Researcher: The target is a polynucleotide kinase PNKP phosphatase domain-containing protein from the TACK group, or possibly one domain of it.

Target sequence: MDRYLPKKFQLAAVFDLDGVLFDVSKRLEKTLEEIGVKNLNELSKTQKRIFWDIFLSTKYMYLDRPNIKLVKHIQDLKSNNVKIIIVTGRREDRQGEYTLKQLQEAGIEYDEIYFRPPGYYQKDYVFKTEIVKKLLRRGYKIIEFWDDNKEVIKRVKELLPYTNVIYYDF

Starting minibinder: MKYFRLIVRDEEGEIQFVIVFLEKSLEDVLESVIQIDFEDEDEKARLKQLEKLKELIKNKKDDDDDKGDIDVKIKPKKK

Backbone model:
Amino acid sequence: MDRYLPKKFQLAAVFDLDGVLFDVSKRLEKTLEEIGVKNLNELSKTQKRIFWDIFLSTKYMYLDRPNIKLVKHIQDLKSNNVKIIIVTGRREDRQGEYTLKQLQEAGIEYDEIYFRPPGYYQKDYVFKTEIVKKLLRRGYKIIEFWDDNKEVIKRVKELLPYTNVIYYDF
Amino acid sequence: MKYFRLIVRDEEGEIQFVIVFLEKSLEDVLESVIQIDFEDEDEKARLKQLEKLKELIKNKKDDDDDKGDIDVKIKPKKK
């Protein structure tokens, strides 16, 4: 029956993981400590590649903490028939199964997750704007979009001028 | 819990996107992707592909694995 509904009647709220549904500050701190620098600005080009290889692995994900306030908000959205869509720069091939376990343990309900696919090296705003376009084509009306990346927020506001596009800062 | 990974590749084999979803959303996700990412195909061809994927998934649901991989190939889309 759902295939006969106009696609624009399906409400959705879109959430990032890192820096939104999960506080990843401890994973970030531990990754920088392993490399021997204090902040991201100190990374050389080679160290940036090493940083992302570690940070986007499971090695320090045990340090991630769920955002309890947003868990409650998601429960409210789902009770109002809003689909919960996660769009994350986490690597599907390395972090996918761990991420699903984290979501389950935190009680975070979701309908769909789009991960960064294997071999995808473009910036987060490229990836996430392409997914937003796909969601619109699938008939979702996106009422909320949550991200902690300013470039993503800027680009998504251009695509979704009437959506509550929320820049999240822990 | 049983989840599915939909892996969509272009004709060169490069992965375009990956969707993870729970079994309860399976039919809805597949129908949406087939309708949109295969829109250049006629409706009969899209229905055939949808039924093939559903049959493939049925066989994977009988496995002991907790996950089902759905790997489909599309034409590259112009932007």
């Amino acid at each position: 029956m759902d295939r006969y509904l106009p696609k624009k009647f399906q409400l959705a709220a879109v959430f990032d993981l890192d820096g939104v549904l999960f506080d990843v500050s401890k994973r970030l701190e531990k990754t920088l400590e392993e490399i021997g620098v204090k902040n991201l600005n100190e990374l050389s080009k080679t160290q940036k590649r090493i940083f992302w290889d570690i940070f986007l692995s499971t090695k320090y994900m045990y340090l991630d903490r769920p955002n309890i306030k947003l868990v409650k908000h998601i429960q409210d959205l789902k009770s109002n028939n809003v689909k919960i869509i996660i769009v994350t720069g986490r690597r599907e091939d390395r972090q996918g199964e761990y991420t699903l376990k984290q979501l389950q343990e935190a009680g975070i309900e979701y309908d769909e997750i789009y991960f960064r696919p294997p071999g995808y090296y473009q910036k987060d705003y490229v990836f996430k704007t392409e997914i937003v376009k796909k969601l619109l084509r699938r008939g979702y009306k996106i009422i909320e979009f949550w991200d902690d990346n300013k470039e993503v927020i800027k680009r998504v506001k251009e695509l979704l001028p009437y959506t509550n596009v929320i820049y999240y800062d822990f | 819990m049983k989840y599915f990974r939909l892996i969509v590749r272009d004709e060169e084999g490069e992965i375009q996107f990956v969707i993870v979803f729970l079994e309860k959303s399976l039919e809805d996700v597949l129908e949406s992707v087939i309708q949109i990412d295969f829109e250049d195909e006629d409706e009969k061809a899209r229905l055939k592909q949808l039924e093939k994927l559903k049959e493939l998934i049925k066989n994977k649901k009988d496995d002991d694995d907790d996950k089902g991989d759905i790997d489909v190939k599309i034409k590259p889309k112009k932007k």

Modeller: All structures and binding effects here are computed predictions, not experimental findings.

Researcher: What do the binder substitutions Val18→Ile and Ile36→Val do to the interaction?

Modeller: They are predicted to tighten it, so this candidate becomes the working design. Ile18 still lies against target Glu92 and Pro117, though a backbone hydrogen bond to Phe115 is lost. Val36 keeps the packing against target Arg137 and Arg138. The resized side chains may fit better, but neither can be credited alone.

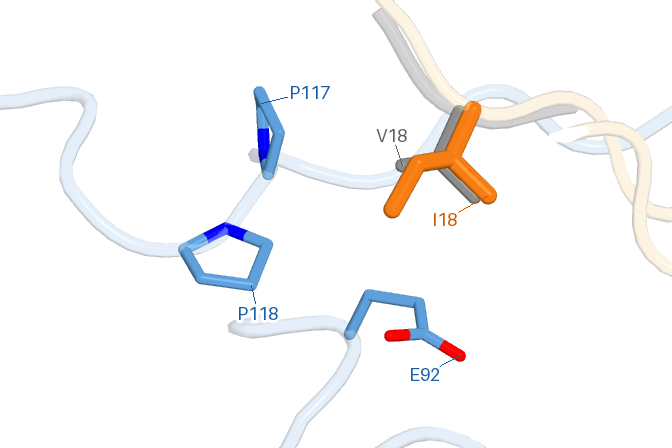
Val18→Ile, with the old side chain gray, the new one orange, and target Glu92, Pro117 and Pro118 blue. Here and below, any dashes link polar atoms that lie close in one sampled model; only those that persist from model to model count as bonds in the text.

Researcher: Does Ile15→Ala bind more or less avidly than the working design?

Modeller: Less avidly, by prediction, so Ile15 stays. This loop residue rests on target Pro117 and Pro118, whereas alanine only grazes Pro117. The proline rings probably need a larger nonpolar partner.

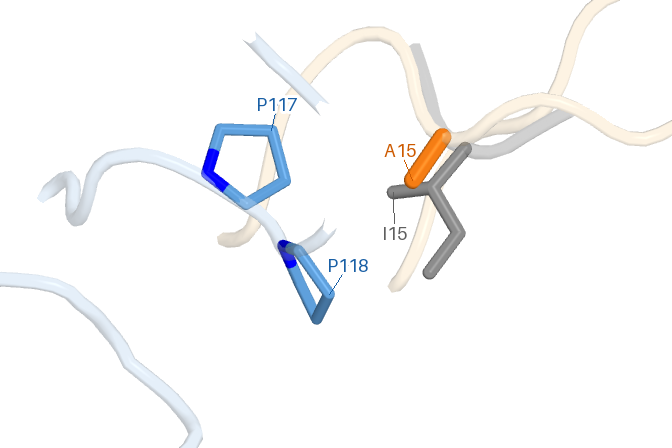
Ile15→Ala beside target Pro117 and Pro118.

Researcher: Is Val29→Leu a good or bad idea for binding?

Modeller: A bad idea: predicted binding drops sharply, and Val29 stays. From the first helix, valine packs against target Glu112, while leucine merely brushes Glu112 and Arg138. Its longer shape seems to fit poorly, even though binder Asp37 gains a salt bridge to target Arg138.

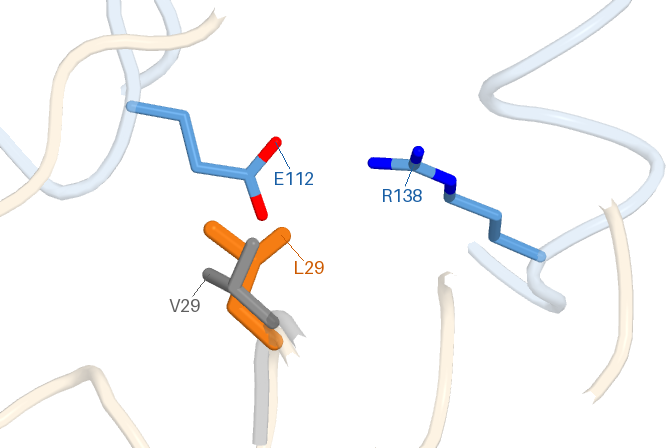
Val29→Leu beside target Glu112 and Arg138.

Researcher: How does Gln35→Ala with Asp37→Glu stack up?

Modeller: Ahead on predicted binding, and both carry forward. In the first helix, position 35 has no lasting target contact either way, and Glu37 keeps aspartate's salt bridge to target Lys134. Glutamate's reach or both newcomers' preference for helices might help, but the contacts don't explain the gain.

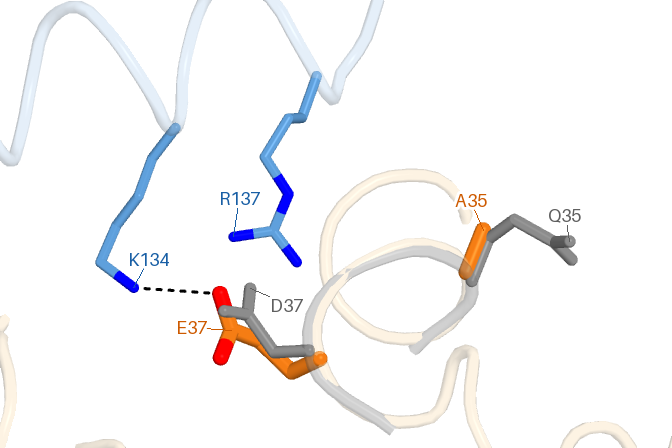
Asp37→Glu and Gln35→Ala with target Lys134 and Arg137.

Researcher: What do Ile18→Phe and Ile19→Phe do to the interaction?

Modeller: They loosen it greatly in the prediction, and neither is kept. On the second strand, Ile18 meets target Glu92 and Pro117, and Ile19 meets target Glu112 and Tyr114. The candidate cannot be placed reliably, so crowding by the rings is only a guess.

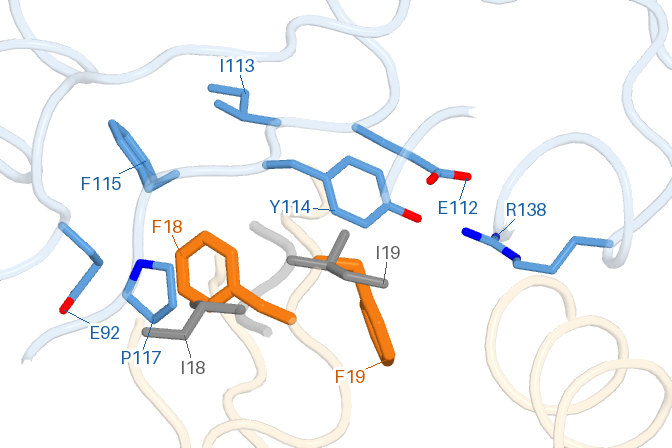
Ile18→Phe and Ile19→Phe, overlaid on the earlier pose, with target Glu92, Glu112, Tyr114 and Pro117.

Researcher: Is binding more or less avid with Ser25→Arg?

Modeller: More avid, as modelled, so Arg25 joins the working design. Serine, in the first helix, hardly reaches target Asp111. Arginine forms salt bridges with target Asp111 and Glu112 and a hydrogen bond to Tyr140. Pairing with that acidic patch apparently outweighs approaching the target's positive Lys83 and Arg138.

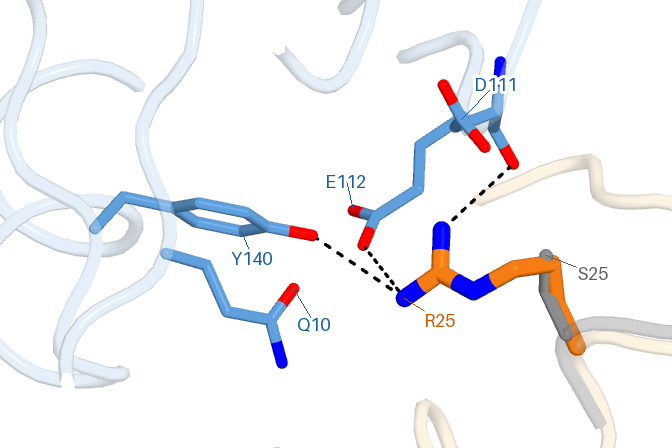
Ser25→Arg with target Gln10, Asp111, Glu112 and Tyr140.

Researcher: Gln16→Glu with Ile19→Val: good idea or bad?

Modeller: Neither, really. Predicted binding holds steady, and the pair is not adopted. On the second strand, Glu16 trades glutamine's glancing contact with target Pro117 for a salt bridge to Lys134. Val19 preserves the packing on target Glu112 and Tyr114. An added salt bridge evidently doesn't guarantee a gain.

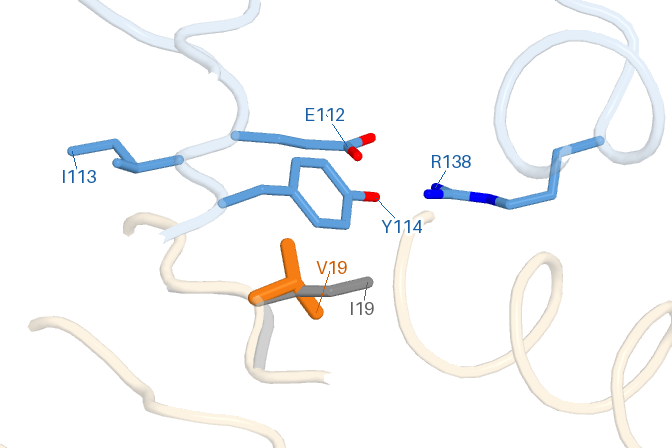
Ile19→Val beside target Glu112 and Tyr114.

Researcher: How does Phe17→Met with Asn59→Glu compare with the working design?

Modeller: Roughly level in modelled binding, so neither carries forward. Met17 keeps phenylalanine's contacts with target Tyr114 and Lys134 and adds Ile131, suggesting that a flexible nonpolar chain can serve here. Position 59, in the second helix, has no stable target contact. Binder Ile18 regains the backbone bond to target Phe115, while binder Ile19 loses target Glu112.

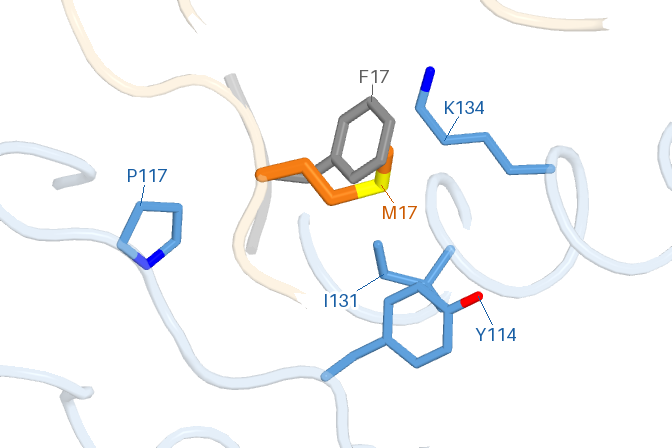
Phe17→Met with target Tyr114, Ile131 and Lys134.

Researcher: What happens to the interaction with Ile19→Gln and Asp28→Glu?

Modeller: It is predicted to loosen markedly, and both are dropped. Gln19 still lies against target Tyr114 and hydrogen-bonds to it, Glu112 and Arg138. In the first helix, Glu28 turns a faint contact with target Gln10 into a hydrogen bond. However, binder Arg25 loses its salt bridge to target Asp111, and binder Val29 leaves target Glu112. The new bonds may not repay the cost of burying a polar amide, though the substitutions aren't separated.

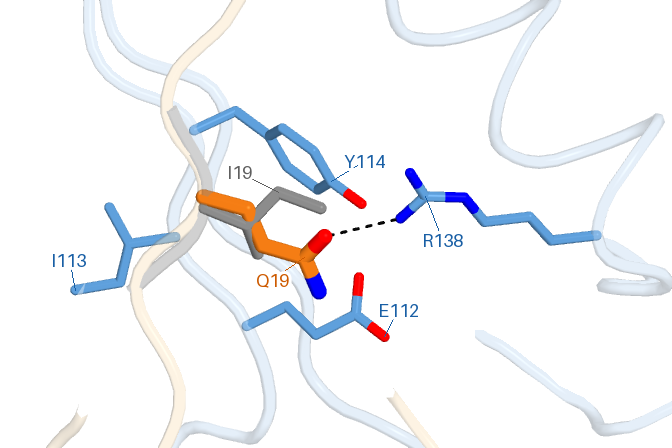
Ile19→Gln with target Glu112, Tyr114 and Arg138.

Researcher: Does a candidate with Tyr3→Arg and Ile18→Phe bind more or less avidly?

Modeller: Far less avidly, the prediction says, so it is set aside. Tyr3, on the first strand, rests against target Leu100, and Ile18 against target Glu92 and Pro117. No trustworthy arrangement emerges for their replacements. Both candidates with Phe18 fare badly, which casts suspicion on the ring without isolating it.

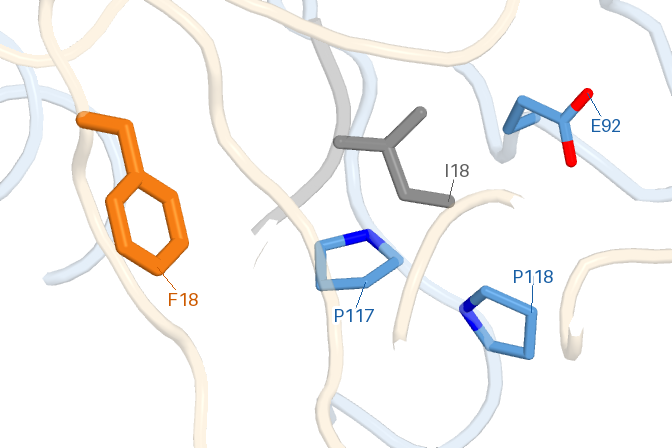
Ile18→Phe, overlaid on the earlier pose, with target Glu92, Pro117 and Pro118.

Researcher: Are Phe17→Glu and Val36→Tyr a good idea together?

Modeller: No, computed binding falls steeply, and neither stays. Phe17 covers target Tyr114 and Lys134, while Val36 nestles against target Arg137 and Arg138, with a backbone hydrogen bond to Arg137. The new contacts are uncertain. Charge at 17, bulk at 36, or both could spoil that packing.

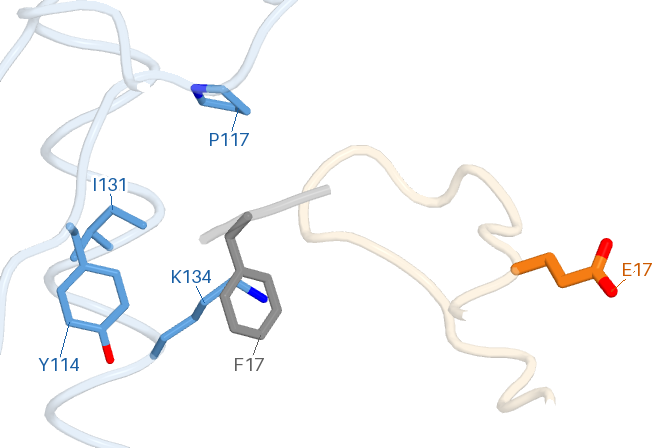
Phe17→Glu, overlaid on the earlier pose, with target Tyr114, Ile131 and Lys134.

Researcher: Where does Arg5→His with Arg25→Trp stand against the working design?

Modeller: Far behind in predicted binding, so both arginines remain. On the first strand, His5 loses the salt bridge to target Glu92 and only skims it and Leu100. Trp25 lies against target Lys83 and Asp111, hydrogen-bonding to the latter, but cannot form arginine's salt bridges. Binder Asp28 gains one with target Lys83, while binder Val29 loses target Glu112. Lost charge pairing at either arginine is a plausible cause.

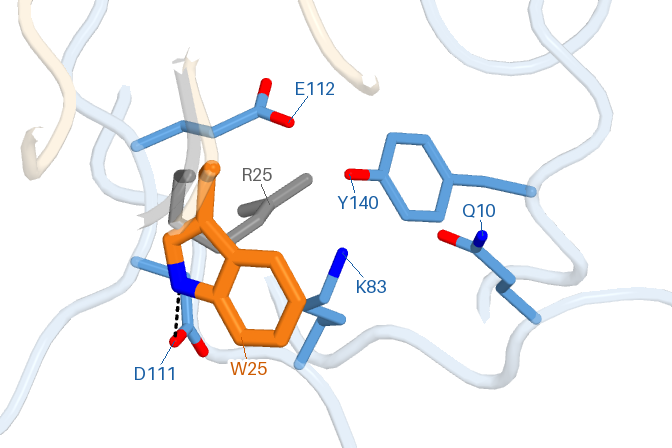
Arg25→Trp with target Lys83, Asp111 and Glu112.

Researcher: What do Phe17→Met and Ile19→Val do to the interaction?

Modeller: Nothing notable; it holds in the prediction, and the working design is unchanged. Met17 again adds target Ile131 to Tyr114 and Lys134, and Val19 keeps target Glu112 and Tyr114. Both strand positions seem to tolerate these nonpolar swaps.

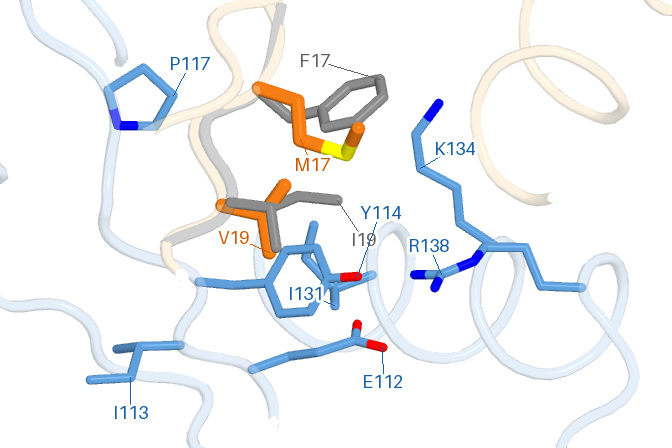
Phe17→Met and Ile19→Val with target Glu112, Tyr114, Ile131 and Lys134.

Researcher: Is binding more or less avid with Val20→Phe and Val29→Asn?

Modeller: Much less avid, as computed, so both valines stay. Val20, on the second strand, sits against target Leu100 and Phe115 and bonds backbone to backbone with Ile113. Val29 leans on target Glu112. The candidate's placement is unreliable, but a ring might disrupt the strand pairing, or asparagine the helix packing.

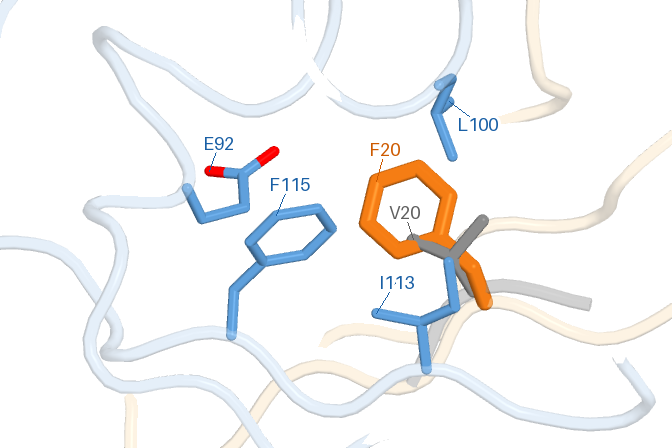
Val20→Phe with target Leu100, Ile113 and Phe115.

Researcher: Ile19→Val with Ile74→Lys: good idea or bad?

Modeller: A good idea: predicted affinity rises, and both are kept. Val19 retains the packing on target Glu112 and Tyr114. Loop position 74, previously without a lasting contact, now puts a positive charge near target Lys134, which would normally repel. Earlier Val19 candidates come out level, hinting at a role for Lys74, but the contacts don't account for the improvement.

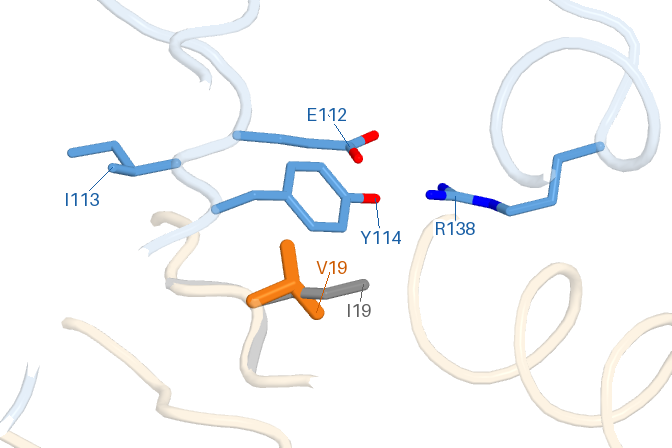
Ile19→Val with target Glu112, Ile113, Tyr114 and Arg138.

Researcher: How does Gln16→Glu with Val20→Arg stack up?

Modeller: Far behind on expected binding, and neither is adopted. Gln16 only brushes target Pro117 and Lys134, whereas Val20 engages target Leu100, Ile113 and Phe115. No dependable bound structure emerges. Since Glu16 appears in a level candidate, the likelier culprit is a long, charged arginine at a nonpolar site.

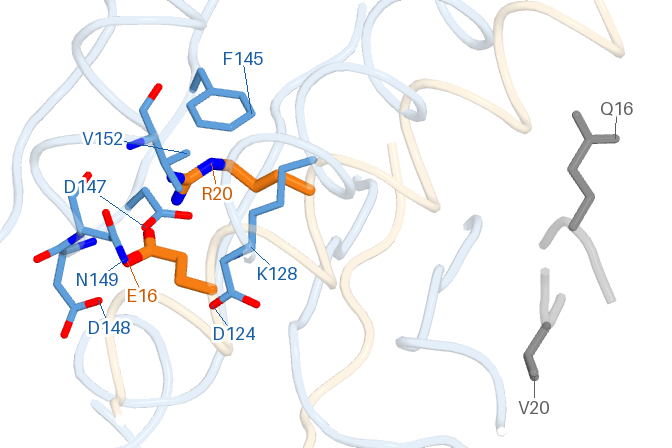
Val20→Arg and Gln16→Glu, overlaid on the earlier pose, with target Asp124, Lys128, Phe145 and Asp147.

Researcher: Which design is best overall?

Modeller: The one with Val18→Ile, Ile19→Val, Ser25→Arg, Gln35→Ala, Ile36→Val, Asp37→Glu and Ile74→Lys. It is predicted to bind far better than the start, with a confidently modelled interface.

Final sequence: MKYFRLIVRDEEGEIQFIVVFLEKRLEDVLESVIAVEFEDEDEKARLKQLEKLKELIKNKKDDDDDKGDIDVKKKPKKK

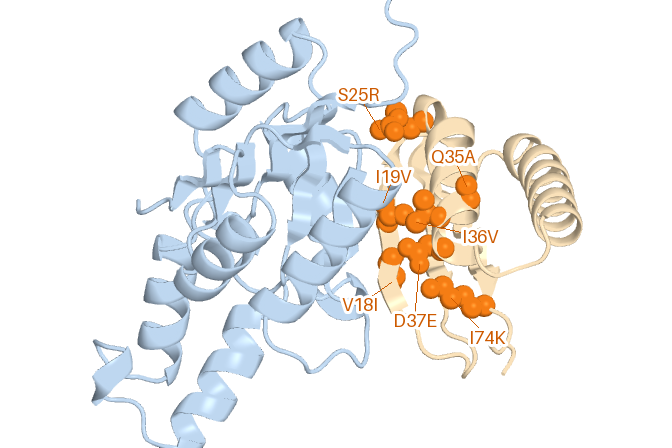
The final complex, with the target pale blue, the binder pale orange and the changed side chains as orange spheres.

Researcher: What does this target want from a binder?

Modeller: The predictions favor a nonpolar binder strand alongside target residues 112 to 115, with isoleucine at 18, valine or isoleucine at 19, and valine at 20. Phenylalanine or methionine suits binder position 17, and Ile15 covers the target's Pro117 and Pro118.

Around that core, they favor complementary charges: binder Arg25 against target Asp111 and Glu112, binder Arg5 against target Glu92, and binder Glu37 against target Lys134 and Arg137. Compact valines suit helix positions 29 and 36.

They disfavor alanine at 15 and leucine at 29. On the less certain evidence of paired substitutions, they also argue against rings at 18 to 20 or 36, polar or charged residues at 17, 19, 20 or 29, and giving up the arginines at 5 and 25.